A lone aspartate supplied the only charged side chain within this site on ThiS, a thiamine biosynthesis protein from Bacteroidota. It sat in a loop beside strands rich in hydrophobic residues, and a short stretch of helix completed the surface.

Target sequence: MMMIVFLNNQLINILEGSTIPVLLKTAGIEDIQGTAVAVNNIVISREVRESHVLNDQDKVLVIRAAKGG

Starting nanobody, numbered sequentially along its chain: QVQLVESGGGLVQAGGSLRLSCAASGSISIDNAIGWYRQAPGKQRELVAAIIGPDRLYYADSVKGRFTISRDNAKNTVYLQMNSLKPGDTAVYYCNLNRLRYGRNINYWGQGTQVTVSS

Computed backbone of the complex, before any changes:
């Protein structure tokens, strides 16, 4: 079964029960060093991220941390 | 690789209608998501409407009841019927195909078509 999530405001069709790591891999985001992830405006820690199961229509925001601008 | 070509944009008076078309160069499988995004000057691109898989539809709240997305599988074409247009619908409309292949999400974008709604 498939579901949708929104990754950085883009619709992604993905397998139901997918976790954050699965979503990131599916979207081609492989360099996760220095990134922050939020689901529905709640920041998900790196430790919780590894097992966080996504739900249909979850809004996922991935922010690459930048050093000084 | 898939090419998407939008057509049907133009200038229309408020309250009018337009039908956008998105022709795909390859087969659209039922495991894909295809739809329309729009971007107005100074704003982020936003999802307008999509067909997900065989029959799931999505509409943004701002267009529900006014816009209808449909698909003609024989023509590999997706349509956006836009009725009761408002000046706030003015934007470049982009067709997008989101394809899951070999465990990876691949996105294809059209060139965009301008829709301008005059008051």
């Amino acid at each position: 079964m498939m579901m949708i999530v929104f990754l950085n405001n883009q619709l992604i069709n993905i397998l139901e029960g997918s976790t954050i790591p699965v979503l990131l891999k599916t979207a081609g985001i492989e360099d996760i060093q220095g990134t922050a992830v939020a689901v529905n405006n709640i920041v998900i820690s790196r430790e919780v991220r590894e097992s966080h199961v996504l739900n249909d229509q979850d809004k996922v925001l991935v922010i690459r941390a930048a050093k000084g601008g | 690789q898939v090419q998407l070509v939008e057509s049907g944009g133009g200038l229309v008076q408020a309250g009018g209608s337009l039908r956008l078309s998105c022709a795909a160069s390859g087969s659209i499988s039922i495991d894909n998501a295809i739809g329309w995004y729009r971007q107005a000057p100074g704003k982020q691109r936003e999802l307008v409407a999509a067909i997900i898989g065989p029959d799931r539809l999505y509409y943004a709240d701002s267009v529900k009841g006014r816009f209808t997305i449909s698909r003609d599988n024989a023509k590999n074409t997706v349509y956006l019927q836009m009725n009761s247009l408002k000046p706030g619908d003015t934007a470049v409309y982009y067709c997008n195909l989101n394809r899951l292949r070999y465990g990876r999400n691949i996105n294809y974008w059209g060139q965009g078509t301008q829709v301008t709604v005059s008051s």

All structures and binding changes described here were computational predictions, and none was observed experimentally.

At the start, the binder's CDR2 reached that aspartate, target Asp56, while CDR3 met the helix at target Thr26. Between them, framework Tyr37 and Leu47 covered target Phe6, Gln10 and Leu11. Each trial edited the best design so far, called the parent.

## Trial 1: positions 33 and 50

Alanine 33 to arginine in CDR1 came with alanine 50 to tryptophan in CDR2. Both alanines had grazed target Leu11, and Ala33 also brushed target Asn13. The predicted verdict was a large loss. The binder could not be placed reliably, perhaps because there was too little room for such bulky side chains.

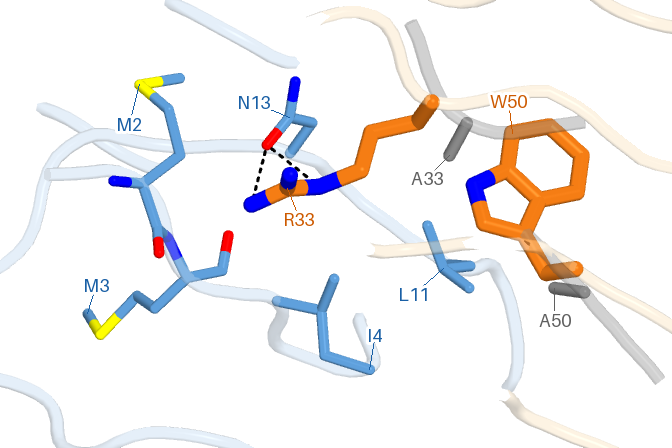
Alanine 33 to arginine and alanine 50 to tryptophan near target Leu11 and Asn13, with old side chains gray, new ones orange and target residues blue. The close-ups each come from a single predicted structure, whose polar contacts are dashed; the text follows the consensus of the predictions, so the two can differ.

## Trial 2: positions 103 and 107

In CDR3, glycine 103 to serine changed a residue that skimmed target Thr26, and asparagine 107 to aspartate changed a hydrogen-bond partner of target Gln10. The pair was computed to be inconsequential. Both contacts survived, the second presumably because aspartate can also accept a hydrogen bond from glutamine.

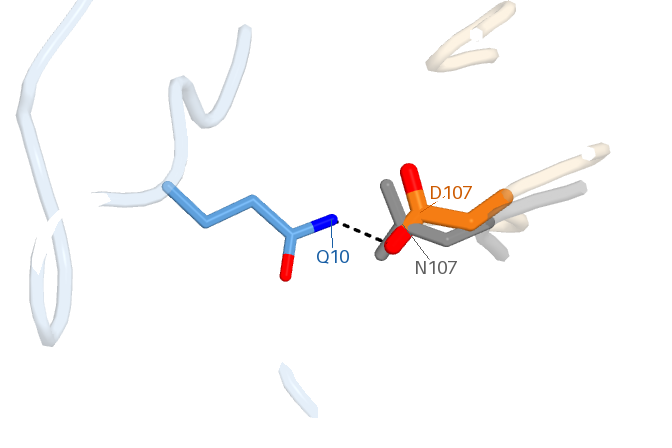
Asparagine 107 to aspartate beside target Gln10.

## Trial 3: position 105

The only edit was asparagine 105 to isoleucine in CDR3. The asparagine had rested on target Ile12 and Thr26, hydrogen-bonded to the backbone of target Asn13, and shared a main-chain hydrogen bond with Thr26. In this binder, the edit was a predicted improvement, and it was carried forward.

Ile105 gave up the Asn13 bond but kept the other contacts, while binder Asn98 gained a hydrogen bond to the backbone of target Leu11. A hydrocarbon side chain probably suited Ile12 and the threonine methyl group better than an amide did.

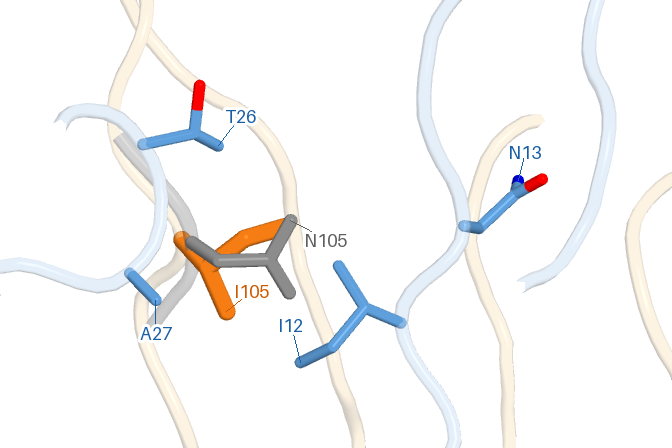
Asparagine 105 to isoleucine among target Ile12, Asn13, Thr26 and Ala27.

## Trial 4: positions 100 and 103

Leucine 100 to isoleucine and glycine 103 to phenylalanine altered CDR3 residues that lightly touched target Thr26, with the glycine also near target Lys25. After these edits, modelled affinity was about the same, and the parent stayed. Ile100 just reached target Asn13, and Phe103 remained as peripheral as the glycine, its ring apparently finding nothing to cover.

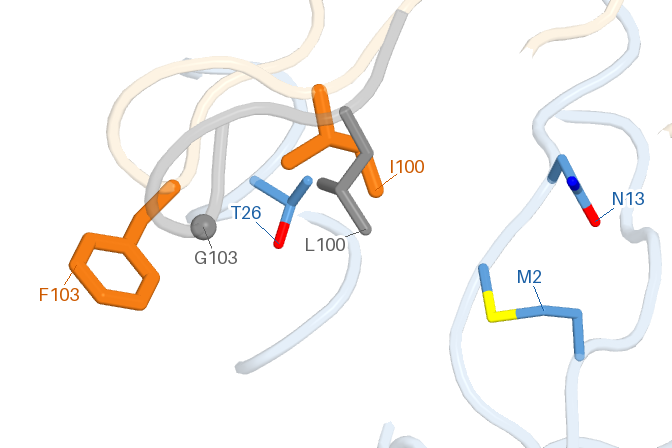
Leucine 100 to isoleucine and glycine 103 to phenylalanine with target Met2, Asn13 and Thr26.

## Trial 5: positions 58 and 103

Tyrosine 58 to methionine replaced a CDR2 ring lying against target Phe6, alongside glycine 103 to serine at the edge of the target helix. This binder underperformed the parent in predicted binding.

Met58 touched target Ile4, Phe6 and Gln57, but binder Leu47 came off target Leu11. Ser103 stayed marginal and had been tolerated in trial 2, so the missing aromatic ring was the likelier cause.

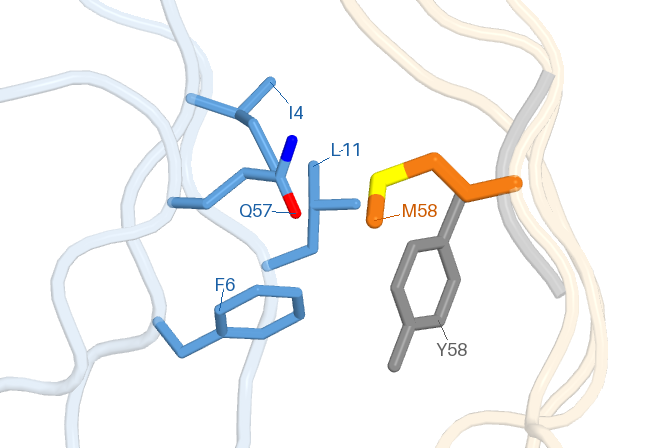
Tyrosine 58 to methionine with target Ile4, Phe6, Leu11 and Gln57.

## Trial 6: positions 56 and 58

Arginine 56 to glycine was paired with tyrosine 58 to arginine. In CDR2, Arg56 had lain across target Ile4 and formed a salt bridge with target Asp56, while Tyr58 met target Phe6. The computed verdict was a heavy loss.

Gly56 held no lasting contact, and Arg58 leaned on target Leu11 and hydrogen-bonded to target Gln57. Moving the charge along the chain evidently replaced neither the salt bridge nor the aromatic contact.

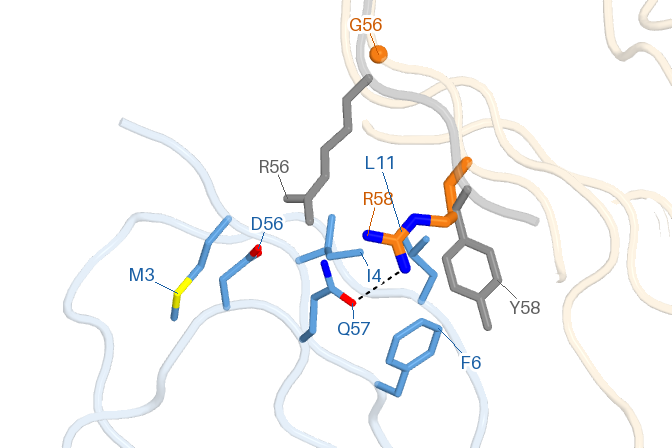
Arginine 56 to glycine and tyrosine 58 to arginine near target Ile4, Phe6, Asp56 and Gln57.

## Trial 7: positions 52 and 100

Isoleucine 52 to alanine shortened a CDR2 side chain that contacted target Ile4, Leu11 and Asn13. With it came leucine 100 to isoleucine, at a position grazing target Thr26. The variant was predicted to be beneficial and became the parent.

Ala52 kept only the Asn13 contact, and Ile100 brushed target Asn13 and Thr26, so the contacts did not explain the gain. Trial 4 hinted that Ile100 mattered little, leaving relief of crowding at position 52 as an untested possibility.

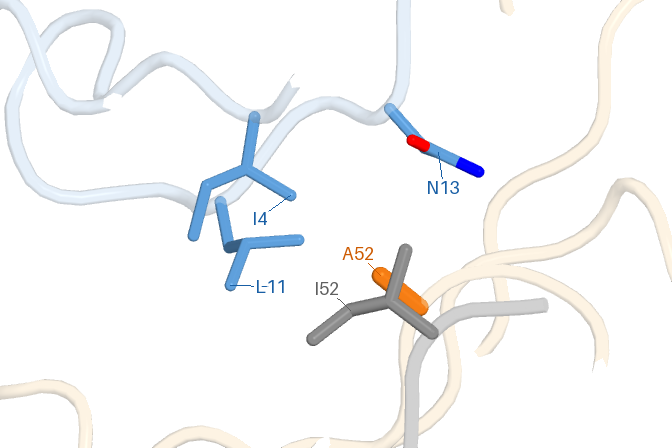
Isoleucine 52 to alanine with target Ile4, Leu11 and Asn13.

## Trial 8: positions 104 and 105

The CDR3 edits were arginine 104 to glutamate and isoleucine 105 to aspartate. Arg104 had hydrogen-bonded to the backbone of target Lys25 and rested on target Thr26 and Gly28, while Ile105 covered target Ile12, Thr26 and Ala27. Together they were a severe setback for modelled binding.

Glu104 made no stable contact, and Asp105 retained only packing against Thr26. CDR1 gained contacts as binder Ala52 left target Asn13. Carboxylates were probably ill suited to a nonpolar patch bordered by backbone carbonyls.

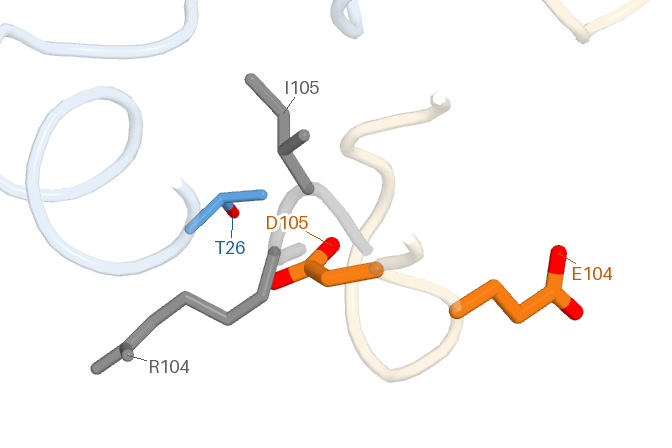
Arginine 104 to glutamate and isoleucine 105 to aspartate near target Thr26, with the old binder laid onto the new pose.

## Trial 9: positions 32 and 52

Asparagine 32 to aspartate in CDR1 accompanied alanine 52 to glycine. Both old residues had touched target Asn13, the asparagine only faintly. Afterwards, predicted affinity was much lower.

Asp32 still skimmed Asn13, and Gly52 scarcely reached target Ile4. CDR1 gained contacts, but binder Tyr37 lost its packing on target Gln10, and binder Leu47 and Tyr58 left target Leu11. Glycine may have loosened CDR2, although the new charge could also have contributed.

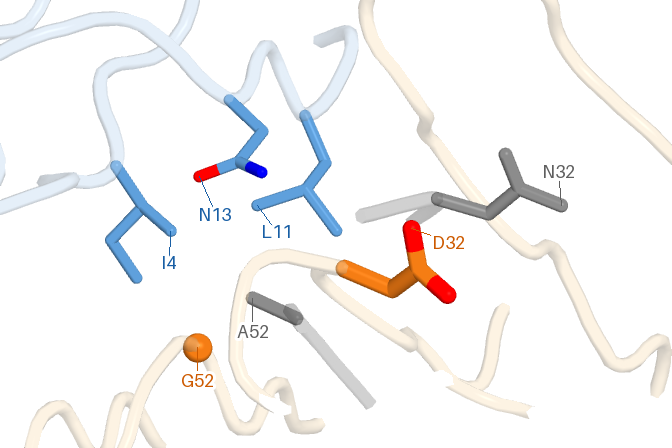
Asparagine 32 to aspartate and alanine 52 to glycine with target Ile4, Leu11 and Asn13.

## Trial 10: positions 56 and 103

Arginine 56 to phenylalanine changed the partner of target Ile4 and Asp56, and glycine 103 to leucine changed the residue brushing target Lys25 and Thr26. The resulting binder fell far short of the parent in computed binding. No trustworthy pose emerged, but the inability of phenylalanine to form the salt bridge was a plausible cause.

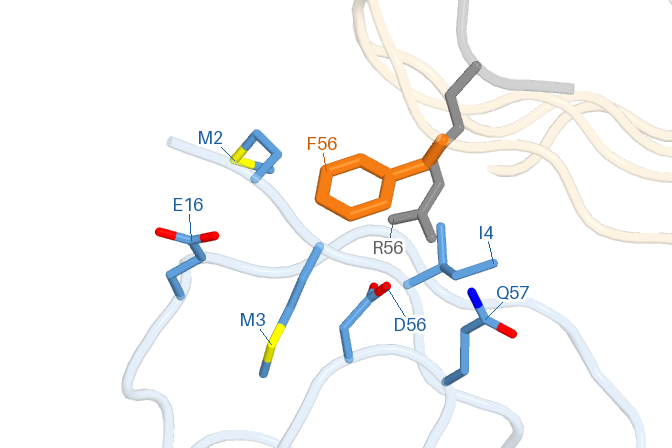
Arginine 56 to phenylalanine with target Ile4, Asp56 and Gln57.

## Trial 11: positions 100 and 105

Isoleucine 100 to leucine and isoleucine 105 to asparagine restored the starting CDR3. Ile100 had grazed target Asn13 and Thr26, and Ile105 had covered target Ile12, Thr26 and Ala27. The modelled verdict was a large loss.

Leu100 reached target Met2 and Ile14. Asn105 hydrogen-bonded to the target backbone at Asn13 and Thr26 but lost the packing, and binder Tyr37, Ala52 and Tyr58 shed contacts as CDR1 gained some. As in trial 3, nonpolar packing seemed worth more here than an extra hydrogen bond.

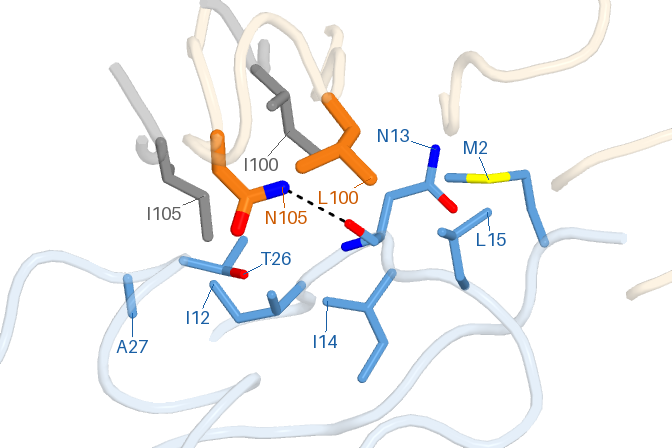
Isoleucine 100 to leucine and isoleucine 105 to asparagine with target Met2, Ile12, Asn13, Ile14 and Thr26.

## Trial 12: positions 56 and 58

Arginine 56 to lysine came with tyrosine 58 to aspartate. The arginine had engaged target Ile4 and Asp56, and the tyrosine by now spanned target Phe6 and Leu11. The variant was predicted to be strongly detrimental.

Lys56 kept the salt bridge without the Ile4 contact, and Asp58 touched only Phe6. Binder Arg104 also lost its bond to target Lys25. Placing a carboxylate against a hydrophobic face probably carried a substantial desolvation cost.

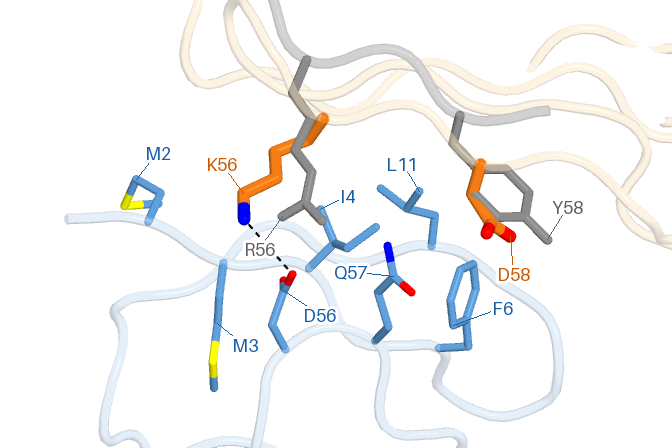
Arginine 56 to lysine and tyrosine 58 to aspartate near target Ile4, Phe6, Leu11 and Asp56.

## Trial 13: positions 58 and 98

Tyrosine 58 to valine replaced the ring on target Phe6 and Leu11, while asparagine 98 to tyrosine replaced the CDR3 amide bonded to the Leu11 backbone. Introduced together, they were a major setback for predicted binding.

The binder adopted a different pose, with Val58 on target Ala38 and Leu61, and Tyr98 on target Thr35, Val62, Ile63 and Arg64. Shrinking one side chain while enlarging another probably spoiled the original fit around Leu11.

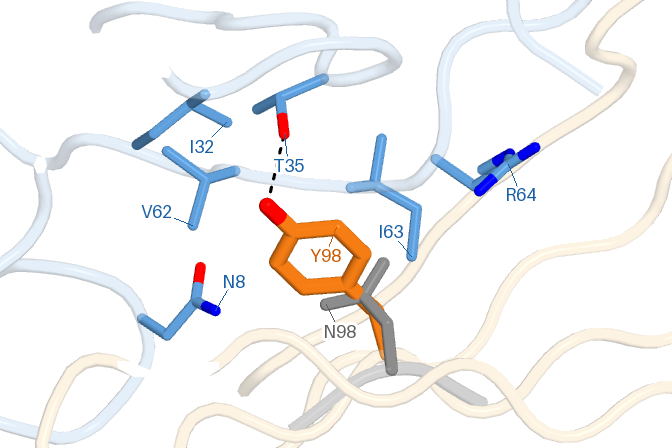
Asparagine 98 to tyrosine near target Thr35, Val62, Ile63 and Arg64, with the old binder laid onto the new pose.

## Trial 14: positions 56 and 105

Arginine 56 to threonine and isoleucine 105 to serine altered the contacts with target Ile4 and Asp56 on one side, and target Ile12, Thr26 and Ala27 on the other. After these edits, expected affinity was far lower. The binder's placement was uncertain, and these short polar side chains presumably could sustain neither anchor.

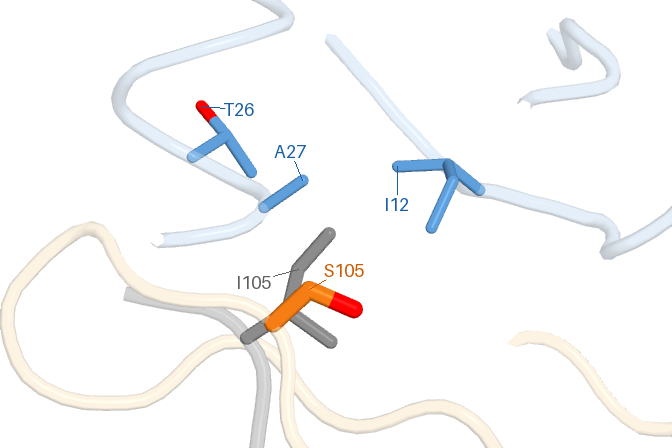
Isoleucine 105 to serine with target Ile12, Thr26 and Ala27.

## Trial 15: positions 56 and 58

Arginine 56 to lysine returned, now with tyrosine 58 to glutamine, again changing the residues over target Ile4, Asp56, Phe6 and Leu11. This binder trailed the parent in modelled binding.

Lys56 kept only the salt bridge. Gln58 met target Ile4 and Leu11 but missed Phe6, and binder Leu47 left Leu11. The loss was milder than in trial 12, suggesting that this face tolerated a neutral amide better than a carboxylate.

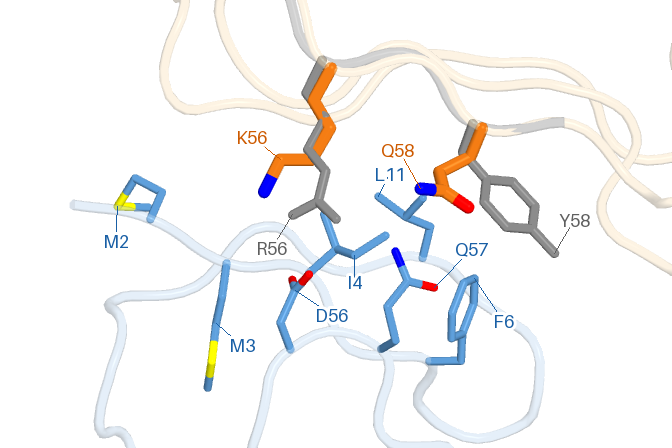
Arginine 56 to lysine and tyrosine 58 to glutamine near target Ile4, Phe6, Leu11 and Asp56.

## Trial 16: positions 99 and 105

In CDR3, arginine 99 to phenylalanine joined isoleucine 105 to leucine. Arg99 had no persistent target contact, whereas Ile105 sat on target Ile12, Thr26 and Ala27. The predicted verdict was a gain, and both edits were kept.

Leu105 preserved that packing and the main-chain bond, and Phe99 still made no stable contact. Binder Asp31 gained contacts with target Met2 and Asn13, and binder Ile100 with target Ile14, while binder Arg104 lost its bond to target Lys25. The loops may have settled differently, but neither edit could be credited alone.

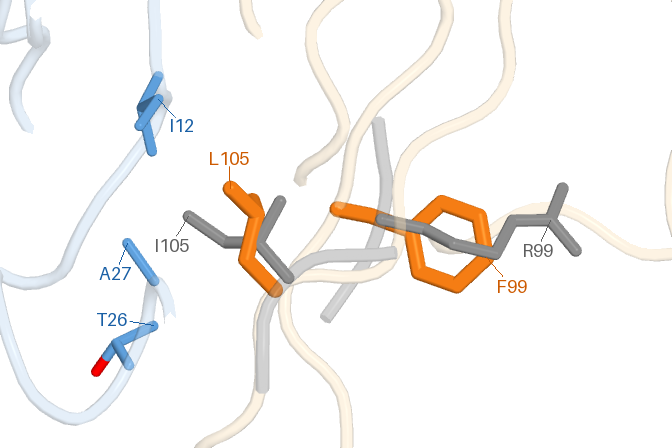
Arginine 99 to phenylalanine and isoleucine 105 to leucine with target Ile12, Thr26 and Ala27.

## What the predictions favored

The best design came from trial 16 and carried Ala52, Phe99, Ile100 and Leu105. Its interface was confidently modelled, and its predicted binding was far better than the starting nanobody's.

Final sequence: QVQLVESGGGLVQAGGSLRLSCAASGSISIDNAIGWYRQAPGKQRELVAAIAGPDRLYYADSVKGRFTISRDNAKNTVYLQMNSLKPGDTAVYYCNLNFIRYGRLINYWGQGTQVTVSS

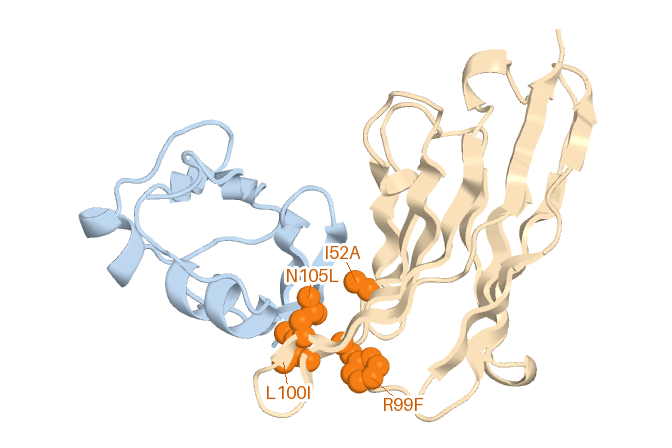
The final complex, with the target pale blue, the binder pale orange and side chains that differ from the start as orange spheres.

The predictions favored a binder with a branched hydrophobic residue at 105, covering target Ile12, Thr26 and Ala27 while its main chain bonded to Thr26. In CDR2 they favored arginine at 56, which both paired with target Asp56 and covered target Ile4, and tyrosine at 58, over target Phe6 and Leu11. Alanine appeared to suit position 52, though it was never tested alone. Between these anchors, binder Tyr37 and Leu47 supplied packing, and binder Tyr37, Asn96, Asn98 and Asn107 hydrogen-bonded to target Gln10 or the Leu11 backbone.

The choices to avoid, inferred mostly from paired edits, were polar or acidic residues at 105, replacement of Arg56 or Tyr58, glycine at 52, and added bulk at 33, 50 or 98, close to the target's central leucine.